An arginine on a loop between two helices is the landmark of this site, with a run of alanines and leucines exposed on the helix that follows. The target is a ferric siderophore reductase C-terminal domain-containing protein from Nocardioidaceae, and a 70-residue minibinder lays its strands across this surface.

Target sequence: MDPLAALGPYFAVEREVVGEGWLALDGLRDDVLAERVAHARDALAERARADVEDRVAASIMSLGLFARAVSPVLGSLALGEMPPRIDLFSTHWRPVDSGPWPIAVQPGQPRTLDEVITGVIGPLAERIGADFSVSRTILDGNAASAVFGAVTMLRRAGADREGRALAAALNLLGRGPLRGTGAVDGVFTRTSCCLYYRLPGGGYCGDCVLAAR

Starting binder: DFKFFKAEANLKKYKGRGSLLKFLLKVAQKYSPNVKKEDLMPYVLDKNTVNLFYWDGDEKYAIVIKEKKK

Modelled complex:
Amino acid sequence: MDPLAALGPYFAVEREVVGEGWLALDGLRDDVLAERVAHARDALAERARADVEDRVAASIMSLGLFARAVSPVLGSLALGEMPPRIDLFSTHWRPVDSGPWPIAVQPGQPRTLDEVITGVIGPLAERIGADFSVSRTILDGNAASAVFGAVTMLRRAGADREGRALAAALNLLGRGPLRGTGAVDGVFTRTSCCLYYRLPGGGYCGDCVLAAR
Amino acid sequence: DFKFFKAEANLKKYKGRGSLLKFLLKVAQKYSPNVKKEDLMPYVLDKNTVNLFYWDGDEKYAIVIKEKKK
């Protein structure tokens, strides 16, 4: 079994882009992006038994999308393995009705985690923000939540024994591209809200600044 | 960016948070003599592993402390 697949569905990658239905991450724009936000909105509205705003759905979808981009890299760091190449053009995704988005990669030099944040998440956040009026501050916070969420999963599984994934996450907060998005005092607490509390019956997300009040 | 180090200890002998933290300070002081207890960021992974992080000026330290094997 691929070592990343053993960590769980947020970490698993297909090592080849084989079969139909795969789209490059760069293809997540315009009508394709709008369809995925509408899909997330409809799923959230069904669960909440109420209408859900598009920008709330876009924010919540971005948490999952960003987690799929960063988790395989973080998992590889935790295991001491070479990360897969995650980049906007060669990394592919495929739509599914529920669960983590399938990700397929191609052979190539790995990107650093910093480069995934700036070169993949950055452009995706810009598009989501522009199309759905989600502030960049919220989306950067969502990226930080995705990173620390993945680290939490890895540590609960006993996979980050040398603390390498945790160290990488701490570097992103300290002087990296996620500087200013939150703080760690035993747990990560972000300085922005993921908009989850706007869902009917929803509470605060675990690292939301509003929950820390 | 972090400097990584490995150490072994009898972690199970530390029953409370305070005694563990005093031990972790001694570990950190081997690499950074002036580090203070307040600068330490310990993360207990499980009963066999602690990851200790701290800053010493511009230097970043990460020490994995594992339970001694028999």

All structures and changes in binding here come from prediction, not measurement. Each design is compared with the reference, the best binder up to that point.

## Design 1: F4Y and N51Q

The binder's Phe4 rests on target Arg164 and Ala167, while its Asn51 hydrogen-bonds to target Arg155 and the Arg161 backbone. Together, F4Y and N51Q are predicted to weaken binding sharply. No reliable complex emerges. The added hydroxyl or the longer amide may fit poorly, but their effects cannot be separated.

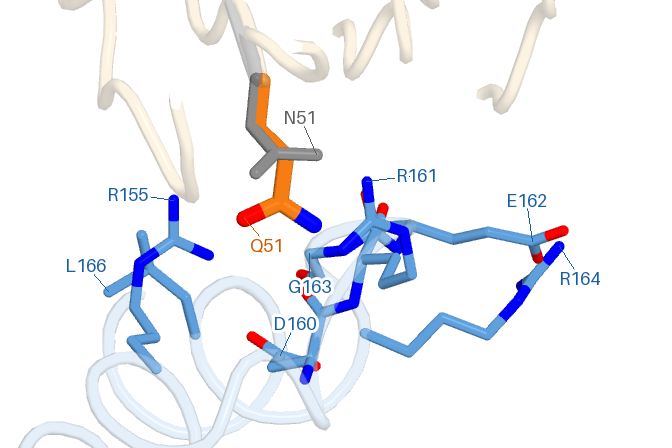
N51Q overlaid on the earlier pose, with the old side chain gray, the new one orange, and target residues including Arg155 and Arg161 blue. The close-ups each come from a single predicted structure, whose polar contacts are dashed; a bond that most other predictions lack is treated as absent in the text.

## Design 2: K60Q

Consider K60Q, which replaces a binder lysine hydrogen-bonded to target Asn171. It hurts predicted binding badly, leaving the binder's placement uncertain. Glutamine can also hydrogen-bond, so what is missed may be lysine's longer hydrocarbon stem.

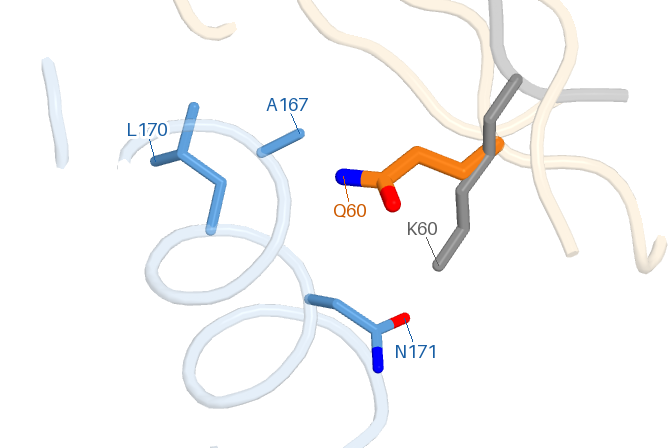
K60Q beside target Ala167, Leu170 and Asn171.

## Design 3: N51D

N51D puts an acid in place of the binder amide that bonds to target Arg155 and the Arg161 backbone. The result is a large loss of predicted affinity, with no dependable pose. Aspartate keeps the shape but cannot donate a hydrogen bond, which the target's loop backbone probably requires.

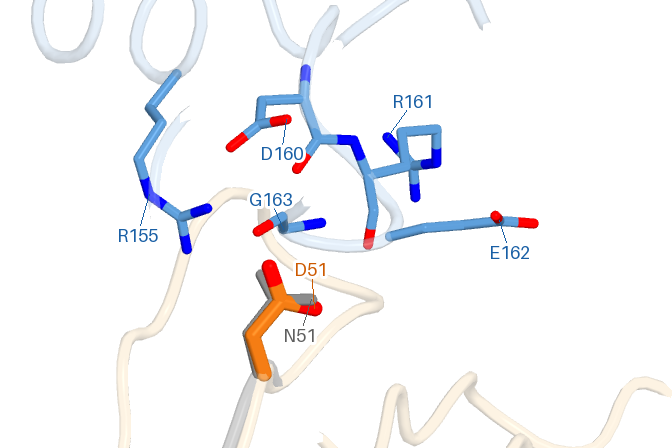
N51D superimposed on the earlier pose, near target Arg155, Arg161 and Glu162.

## Design 4: F2I

Phe2, in a binder loop, lies against target Ala167, Leu170 and Asn171. If the binder acquires F2I, the complex is expected to be far less stable. The new contacts cannot be trusted, but a branched isoleucine plausibly covers the helix less well than a flat ring.

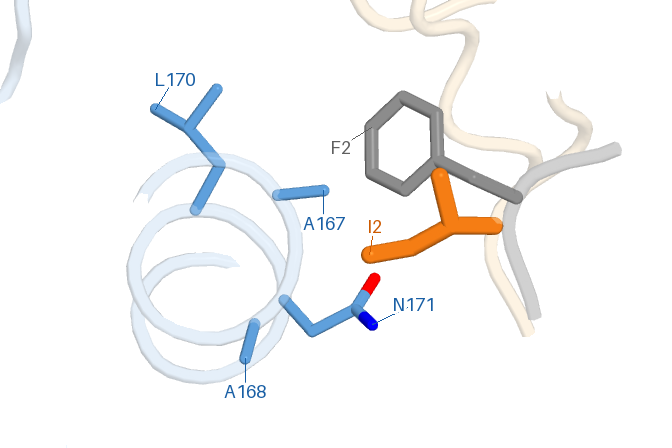
F2I with target Ala167, Ala168, Leu170 and Asn171.

## Design 5: N48S

The binder's Asn48 sits in a loop and only grazes target Arg161, the landmark arginine. In predicted binding, N48S is an improvement over the reference. Ser48 hydrogen-bonds to that arginine, probably because the shorter side chain puts its oxygen at a suitable distance. This design becomes the reference.

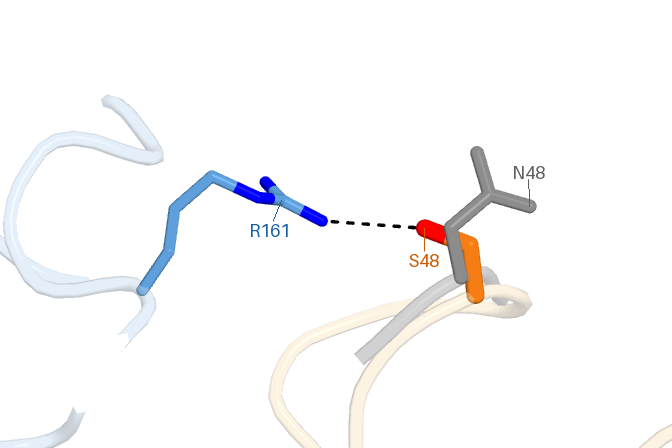
N48S next to target Arg161.

## Design 6: F2K and L45P

F2K removes the binder ring lying on target Ala167, Leu170 and Asn171, and L45P replaces a second-strand leucine touching target Arg155 and Arg161. In the model, this variant behaves as a severely compromised binder, without a convincing docked arrangement. Lysine brings charge to a largely nonpolar patch and proline tends to disrupt strands, so either could be responsible.

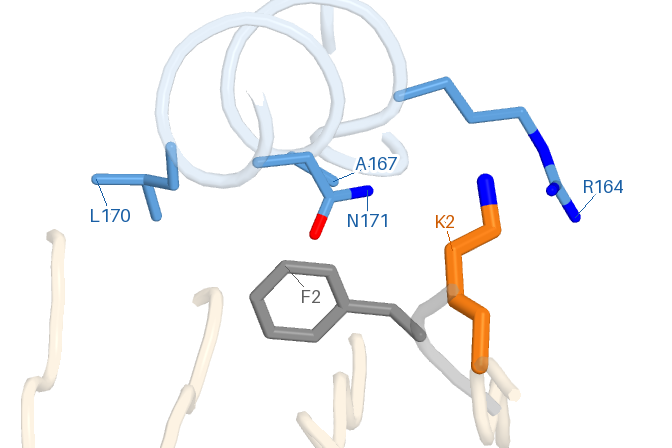
F2K laid onto the earlier pose, with target Arg164, Ala167, Leu170 and Asn171.

## Design 7: L45Y and K60L

The binder's Leu45 leans on target Arg155 and Arg161, and its Lys60 bonds to target Asn171. Together, L45Y and K60L are predicted to strengthen binding greatly.

Tyr45 lies against target Arg155, Asp160 and Arg161 and hydrogen-bonds to the Arg155 backbone. Leu60 gives up the lysine's hydrogen bond and nestles against target Ala167, Leu170 and Asn171. A ring with a polar tip seems suited to the loop, and a hydrophobic side chain to the helix, though neither replacement can be credited alone.

The binder's N-terminal contacts also shift. Asp1 gains a backbone hydrogen bond with target Asn171, Phe2 trades target Leu170 and Asn171 for Arg164, and Phe4 trades target Ala167 for Glu162. Both replacements join N48S in the reference.

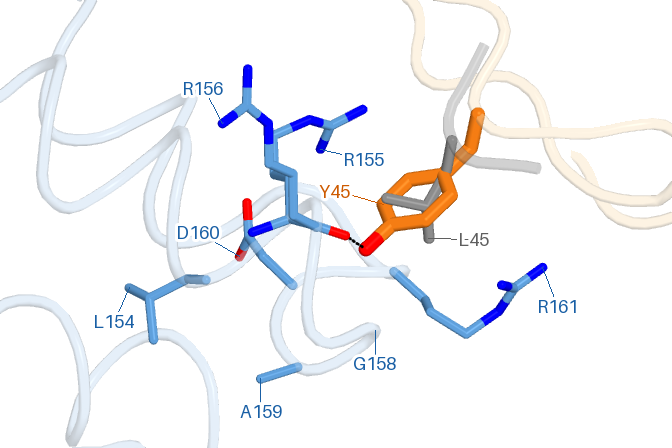
L45Y among target residues including Arg155, Asp160 and Arg161.

## Design 8: K6Y and Y45D

Now take K6Y, at the binder lysine salt-bridged to target Glu162, with Y45D, at the tyrosine lying on target Arg155, Asp160 and Arg161. The pair does great harm to predicted binding, and no clear binding mode remains. The cause could be the lost charge pair, the lost ring at position 45, or an acid placed near target Asp160.

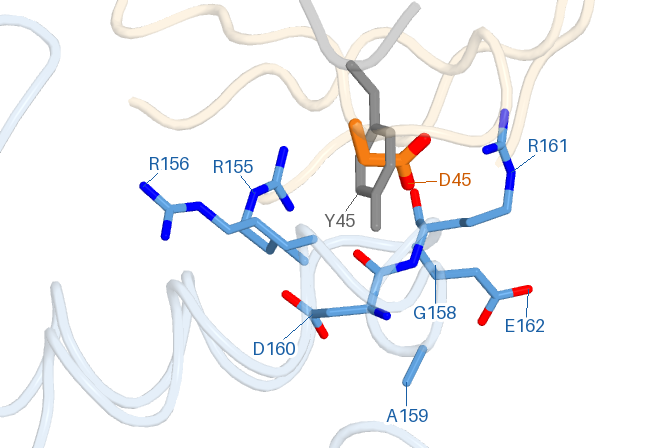
Y45D overlaid on the earlier pose, near target Arg155, Asp160, Arg161 and Glu162.

## Design 9: N34K

N34K alters a binder loop residue that has no lasting contact with the target. Predicted affinity comes out about level. The lysine makes no stable contact either, which probably explains the indifference, and the reference keeps Asn34.

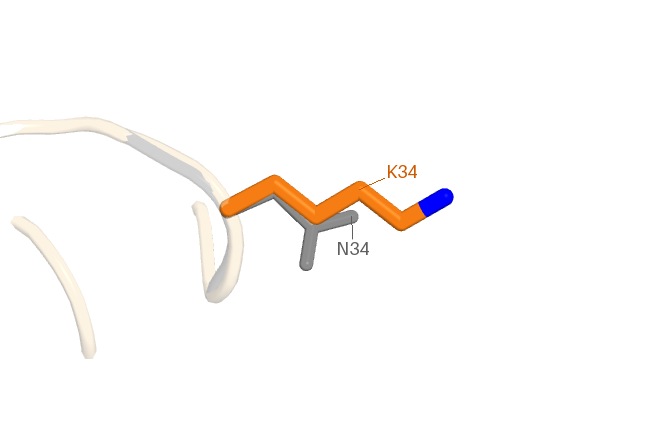
N34K, with no target residue near enough to be drawn.

## Design 10: D46Q and W55Q

The binder's Asp46 forms a salt bridge with target Arg161, and its Trp55, on the third strand, covers target Asn171, Gly174 and Arg175. With D46Q and W55Q, the complex is expected to be much less stable. Its geometry is left unresolved. A charge pair and a broad packing surface disappear together, and either loss might be enough.

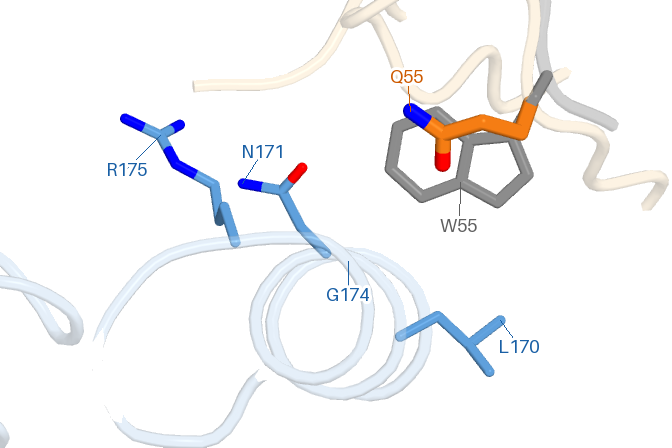
W55Q beside target Leu170, Asn171, Gly174 and Arg175.

## Design 11: D58E

Asp58, in a binder loop, pairs with the charge of target Arg175. For computed binding, D58E is neither a clear gain nor a clear loss. Glu58 has a backbone hydrogen bond with that arginine in place of the salt bridge, suggesting that the bridge adds little. The reference stands.

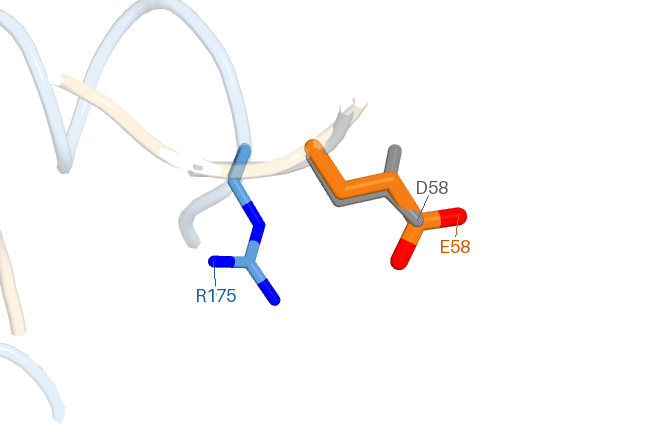
D58E next to target Arg175.

## Design 12: D46I

D46I replaces the binder's second-strand aspartate, the partner of target Arg161. This variant is modelled as a much poorer binder, with no credible placement on the target. Isoleucine generally suits strands, so the likelier problem is the missing carboxylate beside the arginine.

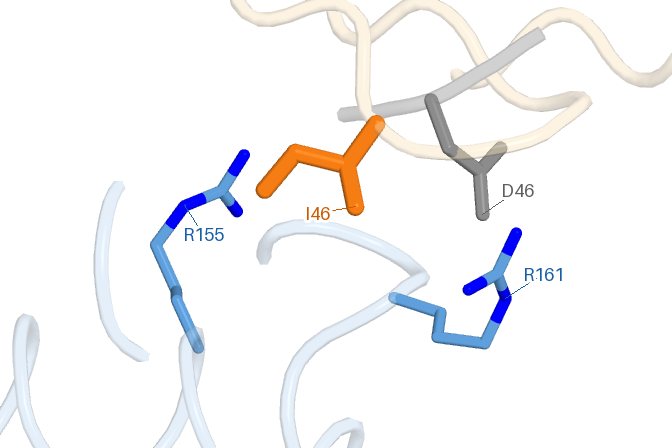
D46I superimposed on the earlier pose, with target Arg155 and Arg161.

## Design 13: K13L and W55K

The binder's Lys13 is a loop residue without a persistent target contact, whereas its Trp55 spans target Asn171, Gly174 and Arg175. K13L with W55K is predicted to weaken binding. Leu13 stays off the interface, and Lys55 merely brushes target Gly174. Lost tryptophan packing is the more plausible cause, although this pair does not isolate it.

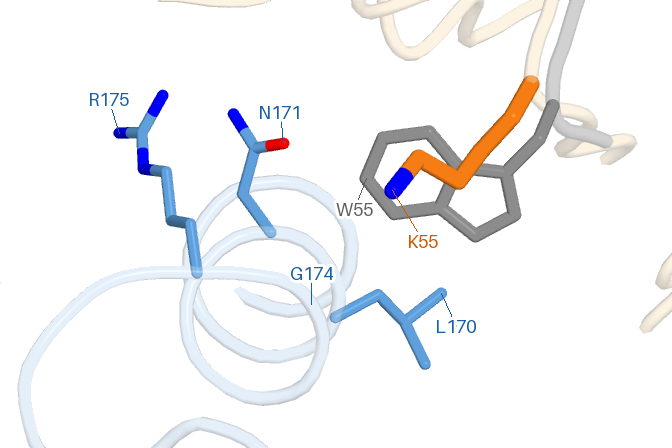
W55K with target Leu170, Asn171, Gly174 and Arg175.

## Design 14: W55E

Let's look at W55E, a lone replacement of the binder ring over target Asn171, Gly174 and Arg175. It hurts predicted binding severely. Glu55 does form a salt bridge with target Arg175, but the ring's packing is gone, and binder Phe2 loses touch with target Arg164. A charge pair apparently cannot make up for a broad ring over the surface that a glycine leaves open.

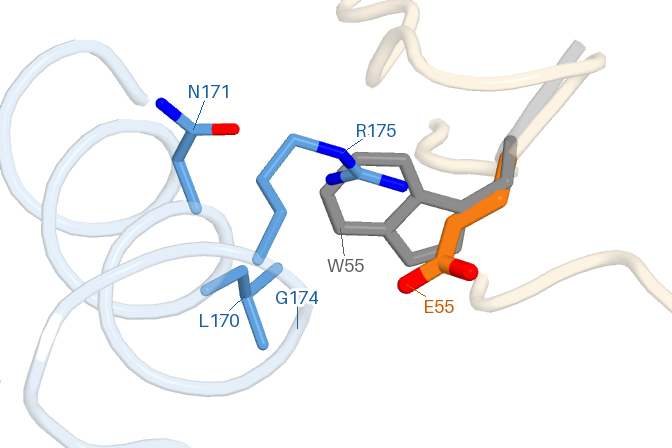
W55E near target Leu170, Asn171, Gly174 and Arg175.

## Design 15: Y43I and F53Y

Y43I changes a binder tyrosine resting on target Leu166 and Gly186, and F53Y adds a hydroxyl to the ring seated on target Gly163, Leu166, Ala167 and Leu170. The result is a loss of predicted affinity. Ile43 reaches only Leu166, while Tyr53 hydrogen-bonds to the Gly163 backbone and keeps the remaining packing. Reduced coverage at position 43 or the cost of burying a hydroxyl at 53 could explain the decline.

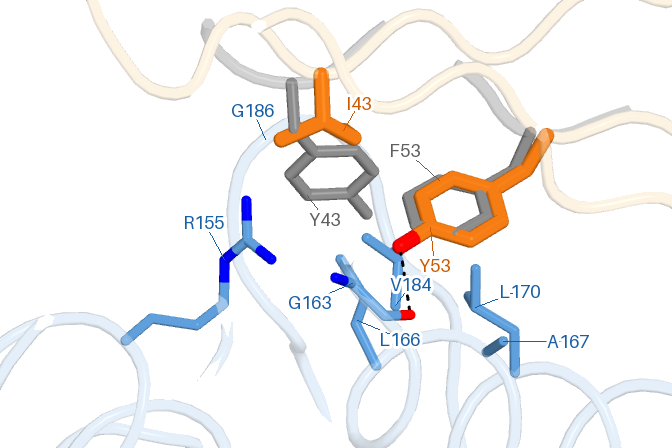
F53Y and Y43I with target residues including Gly163, Leu166, Leu170 and Gly186.

## Design 16: D58N

The binder's Asp58 is salt-bridged to target Arg175. Given D58N, the complex is expected to be about as stable as before. Like glutamate, asparagine makes a backbone hydrogen bond with the arginine, so the charge here appears dispensable. The reference is unchanged.

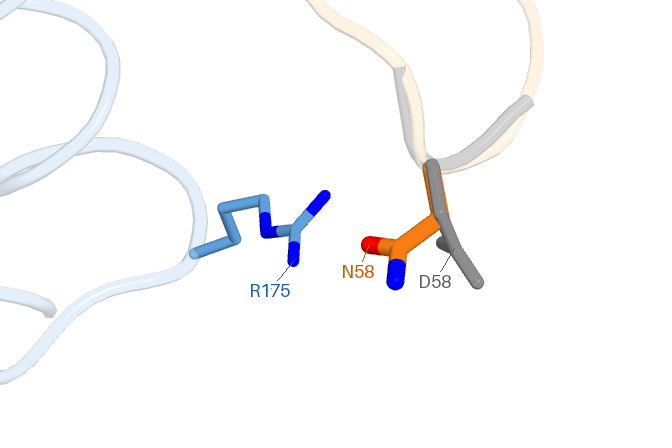
D58N beside target Arg175.

## The resulting binder

The best overall is design 7, which carries N48S, L45Y and K60L. It is predicted to bind far better than the starting binder, and its interface is modelled with confidence.

Final sequence: DFKFFKAEANLKKYKGRGSLLKFLLKVAQKYSPNVKKEDLMPYVYDKSTVNLFYWDGDELYAIVIKEKKK

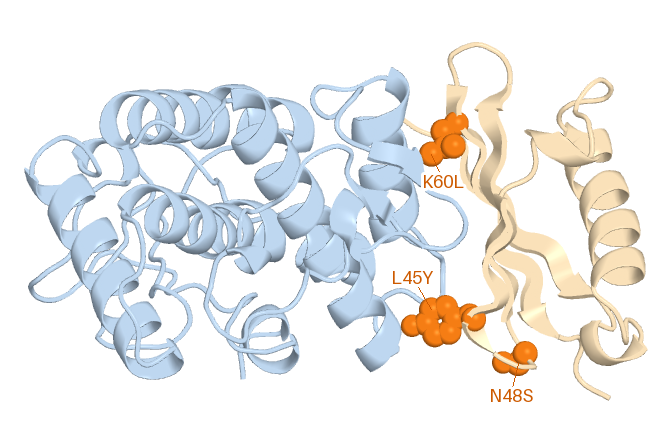
The whole final complex, with the target pale blue, the binder pale orange, and side chains that differ from the start as orange spheres.

## What this target wants

Around target Arg155 and Arg161, the predictions favor short polar side chains on the binder: aspartate at 46, serine at 48 and asparagine at 51, alongside Thr49, which was never varied. They also favor tyrosine at binder position 45 against this loop, combined with leucine at 60 against the helix, although these were tested only together.

Along the target helix from Arg164 to Arg175, the modelled preference is for broad hydrophobic cover, most clearly from binder Phe2 and Trp55. The binder's Phe4, Tyr43 and Phe53, and its Lys6 opposite target Glu162, also look worth keeping, on the weaker evidence of paired replacements. Binder positions 34 and 58 tolerate what was tried.

The predictions argue against trading the binder's interface rings for smaller or charged side chains, removing the acid at 46, or placing an acid at 51 or glutamine at 60. Proline at 45 is also suspect. A new salt bridge is not expected to help if good packing is given up to make it.